Researcher: The target is thioredoxin, a small redox protein. Where does the antibody Fv sit on it?

Target sequence: MRGRGDGERLGAAELGGELGERATLVQFSSAFCAPCRATRRVLGEVAAMVAGVNCVDVDAEARLDLVRELGIRKTPTVLVLDADGRVVRRAAGLPRKADVIAALGEAV

Starting design: VH: EVQLVQSGAEVKKPGASVKVSCKASGYTFRHYFMHWVRQAPGQGLEWIGGILPQFGATKYRQKFQGRVTMTADTSTSTVYMELSSLRSEDTAVYYCARDLITDDEETSGSALVVWGQGTLVTVSS VL: DVQVTQSPSSLSASVGDRVTITCRSSQSVRDEENPASLSWYLHKPGKAPQLLIYEESYRASGVPDRFSGSGSGTDFTLTISSLQPEDFATYYCMQRNNTTVTFGQGTKVEIK

Modelled complex:
Amino acid sequence: MRGRGDGERLGAAELGGELGERATLVQFSSAFCAPCRATRRVLGEVAAMVAGVNCVDVDAEARLDLVRELGIRKTPTVLVLDADGRVVRRAAGLPRKADVIAALGEAV
Amino acid sequence: EVQLVQSGAEVKKPGASVKVSCKASGYTFRHYFMHWVRQAPGQGLEWIGGILPQFGATKYRQKFQGRVTMTADTSTSTVYMELSSLRSEDTAVYYCARDLITDDEETSGSALVVWGQGTLVTVSS
Amino acid sequence: DVQVTQSPSSLSASVGDRVTITCRSSQSVRDEENPASLSWYLHKPGKAPQLLIYEESYRASGVPDRFSGSGSGTDFTLTISSLQPEDFATYYCMQRNNTTVTFGQGTKVEIK
């Protein structure tokens, strides 16, 4: 996990989607990714409950530049961003909803 | 073991309010959604709403918007549901139920696996 | 505004029978913008509901093998391969998406 600060800050232009006012849940996904649908559901449910939280789904195959810059090695990969776009938490694979909620508590 | 224990039965008059409690144990209370579901006599199950205790964030079924308030007290691991302006149609058994997230990497289910014992609320003149 | 309809509303069966209950939703669980899941519950008078099936086809912990769920999209089936005395109950499907939870109206399974 890289927590150096300025190297893991992301904005709306880079992600291709609007950040949440309080936090952003980002999934890197691909077309033939069975767990990506379940991941989208988990992130969407959490974001729908918590005001100021947005989901952004990034097509990893369309954004190889970003994938390489962030060291994304598999899909799904989930990032939790704070209000400033800093990466608070990163996880590869299908996340547990409770872990997403815990990470969101750190970001907000 | 995960357990949800609800407050006892209530008898209310029309126009009053009722507040039902649901005390949780056996898990990290603030990290799981909690839902309220009721069943009126002769009727099916009806979702009322849910709360995410970490943030105090709530979502209510449209039908109950304006009459229901859900709150959580993380210090006692207890959720509350208050229903106001009671009518005879609100006579029902009220259940709290905890959201499930499985450990299976292929599934991240959103089902109601742990239920409280139910609280009968009777609204009668 | 998701609608969930079960069929039949009730049925009579004997111990050992194969029972099939269907559930139809107005919204696909595969909806990209508002994905959903479908689960099945058993409910007996005086008891809390019990989860049987989640994510359309996975059996909850402790649920006997005679219960199975199948289906995708908008059409789902709960099957009890050999009905037992403890299975006489009312069964509900439930669809949950990002914003709502909707139960079917229930299917009462009665002894013949």
């Amino acid at each position: 996990m890289r927590g150096r600060g300025d190297g893991e800050r992301l904005g709306a232009a880079e992600l291709g989607g609007e950040l949440g006012e309080r936090a952003t849940l980002v999934q890197f996904s691909s077309a033939f990714c069975a767990p990506c649908r379940a991941t989208r559901r988990v992130l969407g449910e959490v974001a729908a409950m918590v005001a100021g939280v947005n989901c952004v789904d990034v097509d990893a195959e369309a954004r190889l530049d970003l994938v390489r810059e962030l060291g994304i090695r598999k899909t799904p990969t989930v990032l939790v961003l704070d209000a400033d776009g800093r990466v608070v938490r990163r996880a590869a694979g299908l996340p547990r909803k409770a872990d997403v909620i815990a990470a969101l508590g750190e970001a907000v | 073991e995960v357990q949800l224990v609800q407050s006892g039965a209530e008898v209310k008059k029309p126009g009053a309010s009722v507040k039902v409690s649901c005390k949780a144990s056996g898990y990290t209370f603030r990290h799981y959604f909690m839902h309220w579901v009721r069943q009126a006599p002769g009727q099916g199950l009806e979702w009322i709403g849910g709360i995410l205790p970490q943030f105090g964030a709530t979502k209510y079924r449209q039908k109950f918007q304006g009459r229901v308030t859900m709150t959580a007290d993380t210090s006692t691991s207890t959720v509350y549901m208050e229903l106001s302006s009671l009518r005879s149609e609100d006579t029902a058994v009220y259940y709290c139920a905890r959201d499930l997230i499985t450990d299976d990497e292929e599934t991240s289910g959103s089902a109601l696996v742990v239920w409280g014992q139910g609280t009968l609320v009777t609204v009668s003149s | 505004d998701v609608q969930v309809t079960q069929s039949p509303s009730s049925l009579s069966a004997s111990v050992g029978d194969r029972v099939t209950i269907t559930c139809r939703s107005s919204q696909s669980v595969r909806d990209e913008e508002n994905p959903a899941s479908l689960s099945w519950y058993l409910h007996k008078p005086g008891k809390a509901p019990q989860l049987l099936i989640y994510e359309e086809s996975y059996r909850a912990s402790g649920v006997p093998d005679r219960f199975s769920g199948s289906g995708s999209g908008t059409d789902f089936t709960l099957t009890i391969s050999s009905l037992q005395p403890e299975d006489f109950a009312t069964y509900y499907c439930m669809q949950r998406n990002n914003t709502t939870v909707t139960f079917g109206q229930g299917t009462k399974v009665e002894i013949k």

Modeller: On a mostly helical face, where hydrophobic side chains lie among charged ones. Structures and outcomes alike are computed rather than measured, and reflect how a model rates each variant's interface. Numbering is sequential along each chain, without an antibody scheme.

Researcher: The first step is VL P35L. What does that proline do?

Modeller: It sits in CDR-L1 against target Arg41. With leucine the design ranks far worse, and the model cannot place it reliably. Proline's rigid ring may help shape this loop in the starting design.

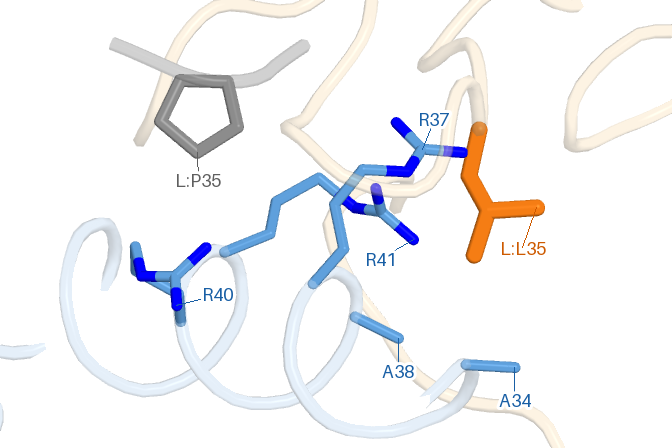
VL P35L laid onto the earlier pose, with the old side chain gray, the new one orange and target residues, including Arg37 and Arg41, blue. Only one of the repeated predictions is pictured each time, with dashes for its possible hydrogen bonds; the text goes by what most predictions agree on, which may be fewer bonds.

Researcher: And VH F55Y, in CDR-H2?

Modeller: Phe55 nestles among target Val50, Leu104, Gly105 and Val108. Predicted affinity is much lower with tyrosine, and no dependable pose emerges. The added hydroxyl is probably costly to bury in such a nonpolar patch.

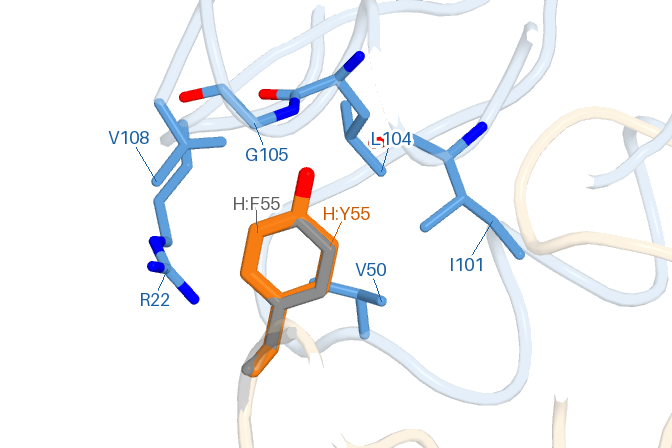
VH F55Y laid onto the earlier pose, near target Val50, Leu104 and Val108.

Researcher: What about VH L52F with VL P35S?

Modeller: Leu52, in CDR-H2, rests on target Ile101, and Pro35 on target Arg41. The pair is strongly disfavored by the calculation, and its placement is uncertain. Crowding by phenylalanine or loosening by serine could each be responsible.

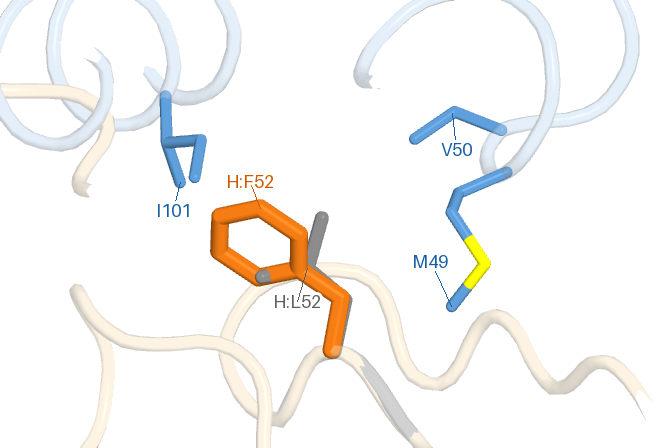
VH L52F laid onto the earlier pose, near target Met49, Val50 and Ile101.

Researcher: How does VH F33D fare?

Modeller: Phe33, in CDR-H1, lies against target Glu45, Val46, Met49 and Ile101. The variant ranks worse. It adopts a different pose, where Asp33 touches target Phe32, hydrogen-bonds to its backbone and forms a salt bridge with target Arg37. A charge likely suits the original, largely hydrophobic spot poorly.

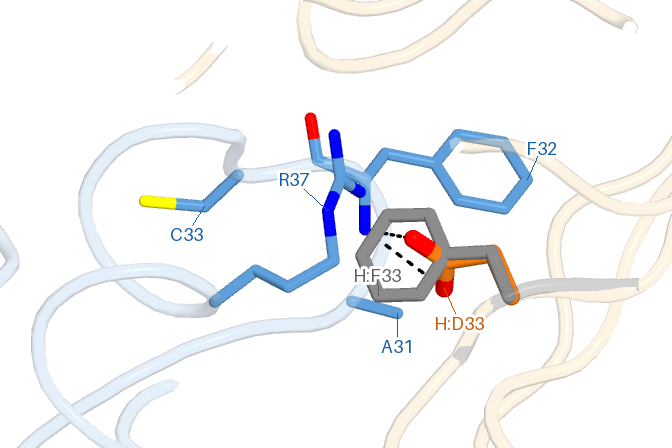
VH F33D near target Phe32 and Arg37, with the old binder laid onto the new pose.

Researcher: Next is VH E106T with VL P35L/N98V.

Modeller: Glu106, in CDR-H3, grazes target Ala34, Ala38 and Leu94, and Pro35 meets target Arg41. Asn98, in CDR-L3, lies against target Gly44 and Glu45, hydrogen-bonding to the latter's backbone. The combination underperforms badly in silico. Thr106 has no stable contact, while Leu35 and Val98 only brush the target. Losing both VL contacts plausibly contributes.

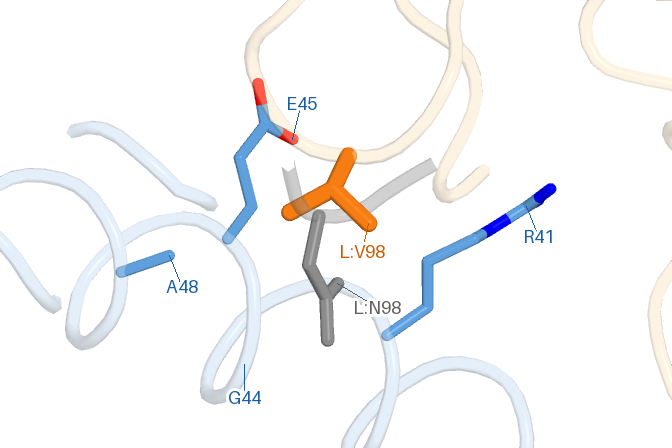
VL N98V near target Gly44, Glu45 and Ala48.

Researcher: What happens with VH I101R and VL V29Q?

Modeller: VH Ile101, in CDR-H3, has no lasting contact, while the backbone of Val29, in CDR-L1, hydrogen-bonds to target Arg37. This variant ranks far worse and lacks a reliable pose. Arginine may be repelled by nearby target Arg96 and Lys97, though its effect isn't isolated.

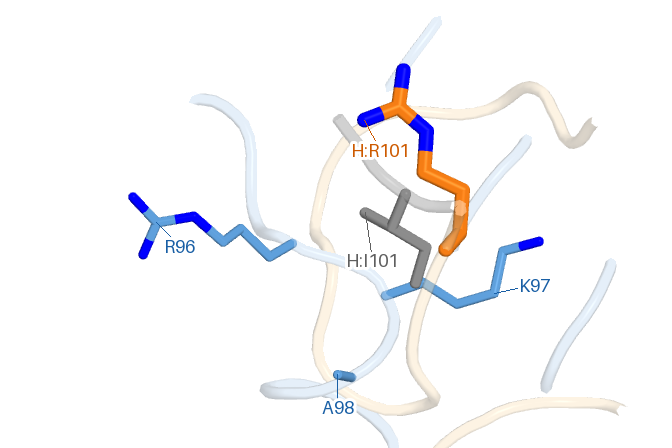
VH I101R laid onto the earlier pose, near target Arg96, Lys97 and Ala98.

Researcher: And VH A57V?

Modeller: Ala57, in CDR-H2, just reaches target Met49. Predicted affinity is lower with valine. Yet Val57 packs against Met49, and VH Phe33 gains contact with target Lys97, so the contacts don't explain the drop.

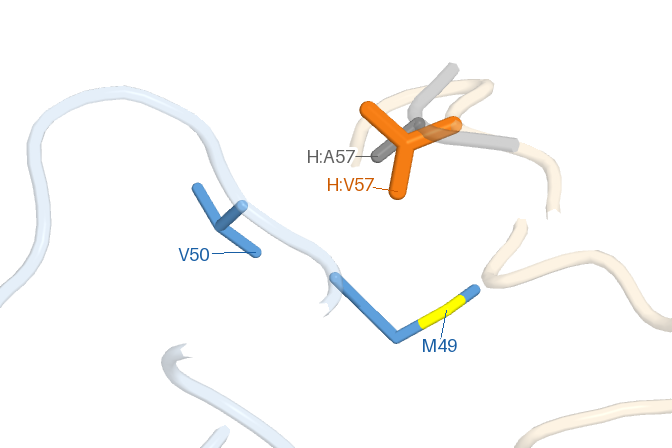
VH A57V near target Met49 and Val50.

Researcher: What about VH D103E/T107V, both in CDR-H3?

Modeller: Asp103 forms a salt bridge with target Arg96, and Thr107 skims target Leu94. The pair ranks about the same and is not kept. Glu103 loses the bridge, Val107 still skims Leu94, and the backbone of VL Ala36 gains a hydrogen bond to target Arg37. Perhaps loss and gain cancel, or that bridge matters little.

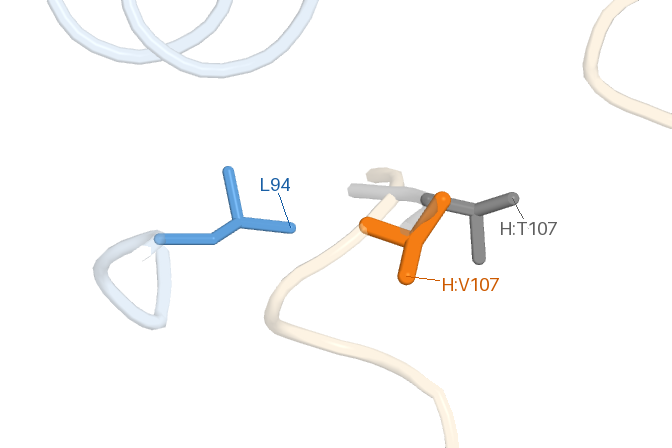
VH T107V near target Leu94.

Researcher: How about two alanines, VH Y32A and VL P35A?

Modeller: Tyr32, in CDR-H1, leans on target Ala98, and Pro35 on target Arg41. This step is disfavored by the calculation. Ala32 holds no contact, Ala35 hardly reaches Arg41, and VL Asn98 loses its hydrogen bond to target Glu45. The smaller side chains probably give up useful packing.

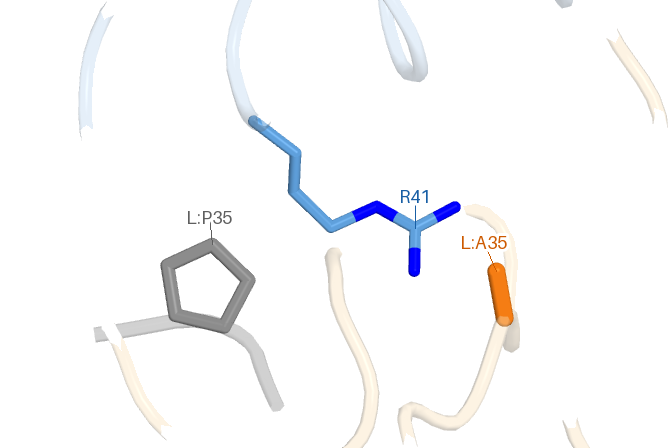
VL P35A near target Arg41, with the old binder laid onto the new pose.

Researcher: And the aromatic pair VH E105F/T107Y?

Modeller: Both original CDR-H3 residues lightly touch target Leu94. The variant underperforms in silico. Phe105 only grazes target Leu94 and Arg96, and Tyr107 finds no steady partner. VL Glu55 gains a salt bridge to target Arg37, but VL Asn98 loses its hydrogen bond. The rings seem to find no pocket to fill.

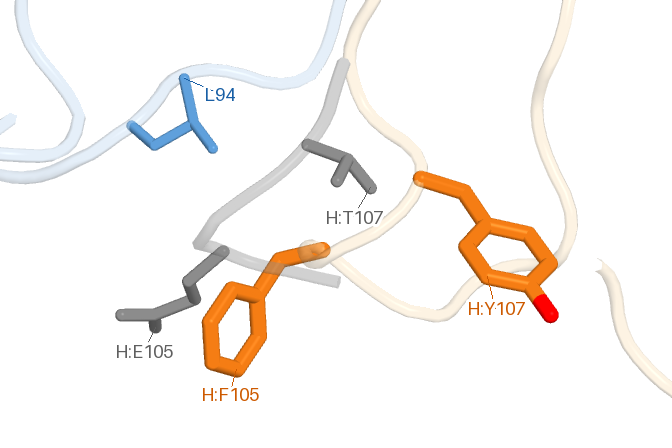
VH E105F/T107Y near target Leu94.

Researcher: What does VH D99Y do?

Modeller: Asp99, in CDR-H3, pairs with target Lys97, although it also lies near the like charge of target Glu45. Predicted affinity is far lower with tyrosine, and the pose is unresolved. Losing the salt bridge and adding bulk likely outweigh any relief from repulsion.

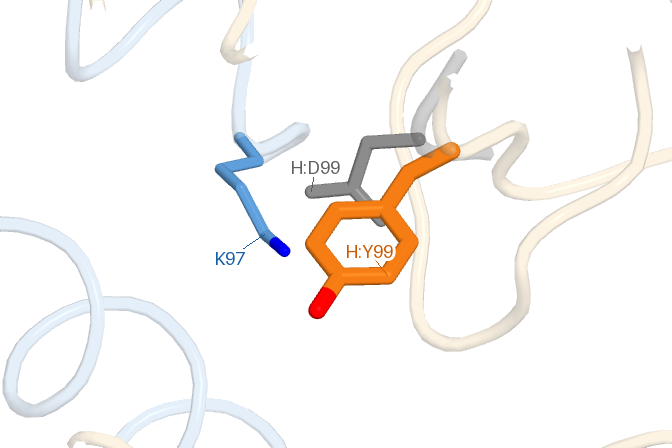
VH D99Y laid onto the earlier pose, near target Lys97.

Researcher: Next comes VH A57T/I101D/D103E.

Modeller: Ala57 brushes target Met49, VH Ile101 has no regular partner, and Asp103 bridges to target Arg96. Together the mutations rank far worse, leaving the start as the best design so far. With no trustworthy pose, contacts cannot say which is responsible.

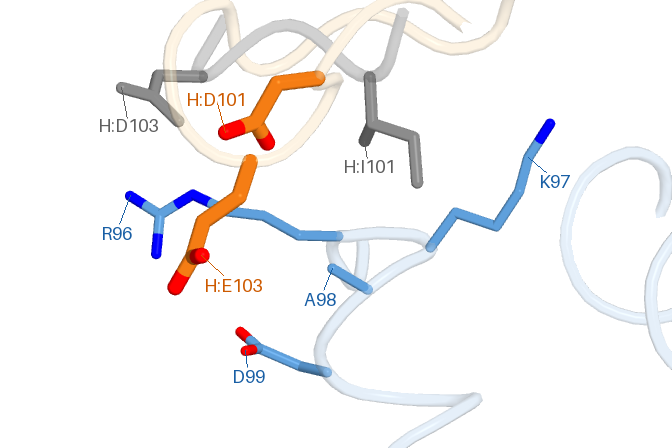
VH I101D/D103E laid onto the earlier pose, near target Arg96 and Lys97.

Researcher: And VH I101D alone?

Modeller: It replaces the same unengaged isoleucine. This mutation is favored by the calculation and gives the best design so far. Asp101 forms a salt bridge with target Arg96, VH Tyr32 gains a hydrogen bond to that arginine, and VH Gln54 reaches target Gly105. An acid probably complements this basic loop. The previous step's loss therefore seems to involve A57T, D103E or their combination with it.

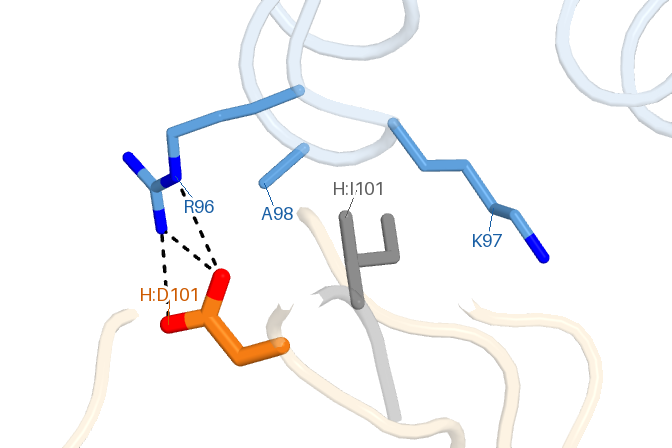
VH I101D near target Arg96, Lys97 and Ala98.

Researcher: From there, what about VH H31A/T58M with VL S37D?

Modeller: His31, in CDR-H1, rests on target Ala98 and Ala102. Thr58, in CDR-H2, grazes target Met49, and Ser37, in CDR-L1, grazes target Arg41. The set underperforms by a wide margin in silico. Ala31 keeps only Ala98, and Met58 and Asp37 stay marginal. Despite new contacts elsewhere, the VH Asp101 salt bridge disappears, as does packing by VL Pro35 and Asn98. Those losses may explain the result, but no mutation can be singled out.

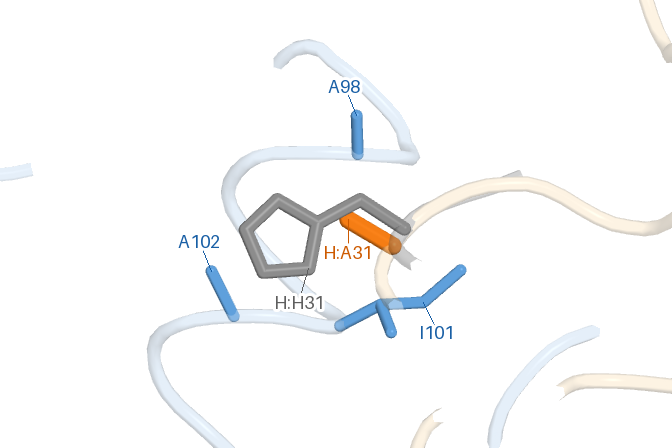
VH H31A near target Ala98, Ile101 and Ala102.

Researcher: How does VL P35L/N98L compare?

Modeller: Pro35 lies against target Arg41, while Asn98 touches target Gly44 and hydrogen-bonds to the backbone of target Glu45. Predicted affinity is higher, and both mutations are carried forward. Leu35 packs against target Arg40 and hydrogen-bonds through its backbone to Arg41, and Leu98 covers target Gly44 and Ala48. VH Asp101 adds hydrogen bonds to the backbone of target Lys97 and Ala98, and the VL Asn34 backbone bonds to target Arg37.

Leucine may suit the flat surface left by glycine and alanine, which the shorter valine scarcely reaches. Since P35L ranks far worse alone and alongside VH E106T and VL N98V, its value apparently depends on context, perhaps Leu98, Asp101 or both.

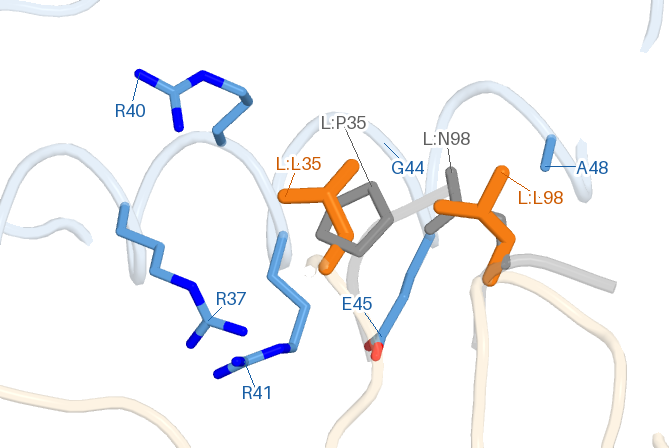
VL P35L/N98L near target Arg40, Arg41, Gly44 and Ala48.

Researcher: What about VH F33I/Q54L/V113G?

Modeller: Phe33 now touches target Val46, Met49, Lys97 and Ile101. Gln54, in CDR-H2, meets target Ile101 and Gly105, and Val113, in CDR-H3, has no persistent contact. The trio outperforms the best design so far in silico and replaces it. Ile33 packs against target Met49 and Leu54 against target Ile101, while Gly113 stays unengaged.

VH Lys59 gains a hydrogen bond to the backbone of target Ala48, and VH Ser108 one to target Arg41, though VH Leu52, Phe55 and Ala57 lose some packing. The loops may settle more comfortably around the hydrophobic patch, but the credit belongs to the set.

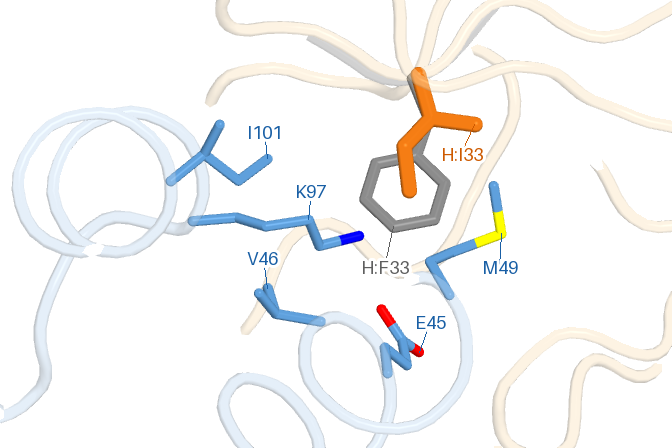
VH F33I near target Val46, Met49 and Ile101.

Researcher: And VH F55K?

Modeller: Phe55 sits against target Val50, Leu104 and Val108. Lysine is heavily disfavored by the calculation and is not kept. The pose changes, leaving Lys55 near the like charge of target Arg40. As with tyrosine, the original patch appears not to tolerate a polar group.

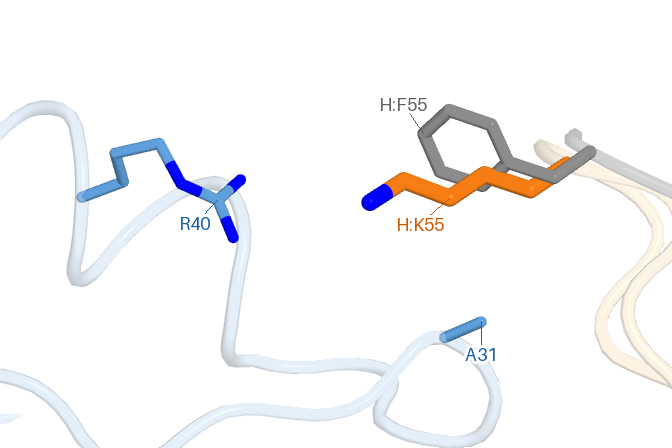
VH F55K near target Ala31 and Arg40, with the old binder laid onto the new pose.

Researcher: Which design is best overall?

Modeller: The one carrying VH F33I/Q54L/I101D/V113G and VL P35L/N98L. It ranks far better than the start, and its interface is predicted with confidence.

Final design: VH: EVQLVQSGAEVKKPGASVKVSCKASGYTFRHYIMHWVRQAPGQGLEWIGGILPLFGATKYRQKFQGRVTMTADTSTSTVYMELSSLRSEDTAVYYCARDLDTDDEETSGSALGVWGQGTLVTVSS VL: DVQVTQSPSSLSASVGDRVTITCRSSQSVRDEENLASLSWYLHKPGKAPQLLIYEESYRASGVPDRFSGSGSGTDFTLTISSLQPEDFATYYCMQRNLTTVTFGQGTKVEIK

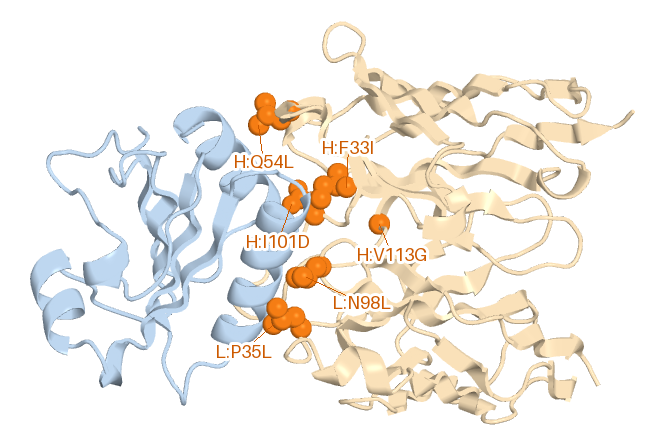
The whole final complex, with the target pale blue, the binder pale orange and side chains that differ from the start as orange spheres.

Researcher: So what does this target want from a binder?

Modeller: The predictions favor nonpolar side chains over its hydrophobic surface: VH Phe55 against target Val50, Leu104 and Val108, VH Leu52 and Leu54 on target Ile101, VH Ile33 on target Met49, and VL Leu98 over target Gly44 and Ala48. The rings of VH His31 and Tyr32 cover target Ala98.

Around that surface they favor complementary charges. The clearest evidence is for VH Asp101 at target Arg96 and VH Asp99 at target Lys97. The model also pairs VL Glu55 with target Arg41 and VL Arg96 with target Glu45, while the CDR-L1 backbone hydrogen-bonds to target Arg37 and Arg41.

They disfavor polar groups at VH 55, an acid at VH 33, tyrosine at VH 99, valine at VH 57, and paired aromatics at VH 105 and 107. Replacing VL Pro35 is favored only as leucine alongside VL Leu98 and VH Asp101, so the predictions support keeping those residues together.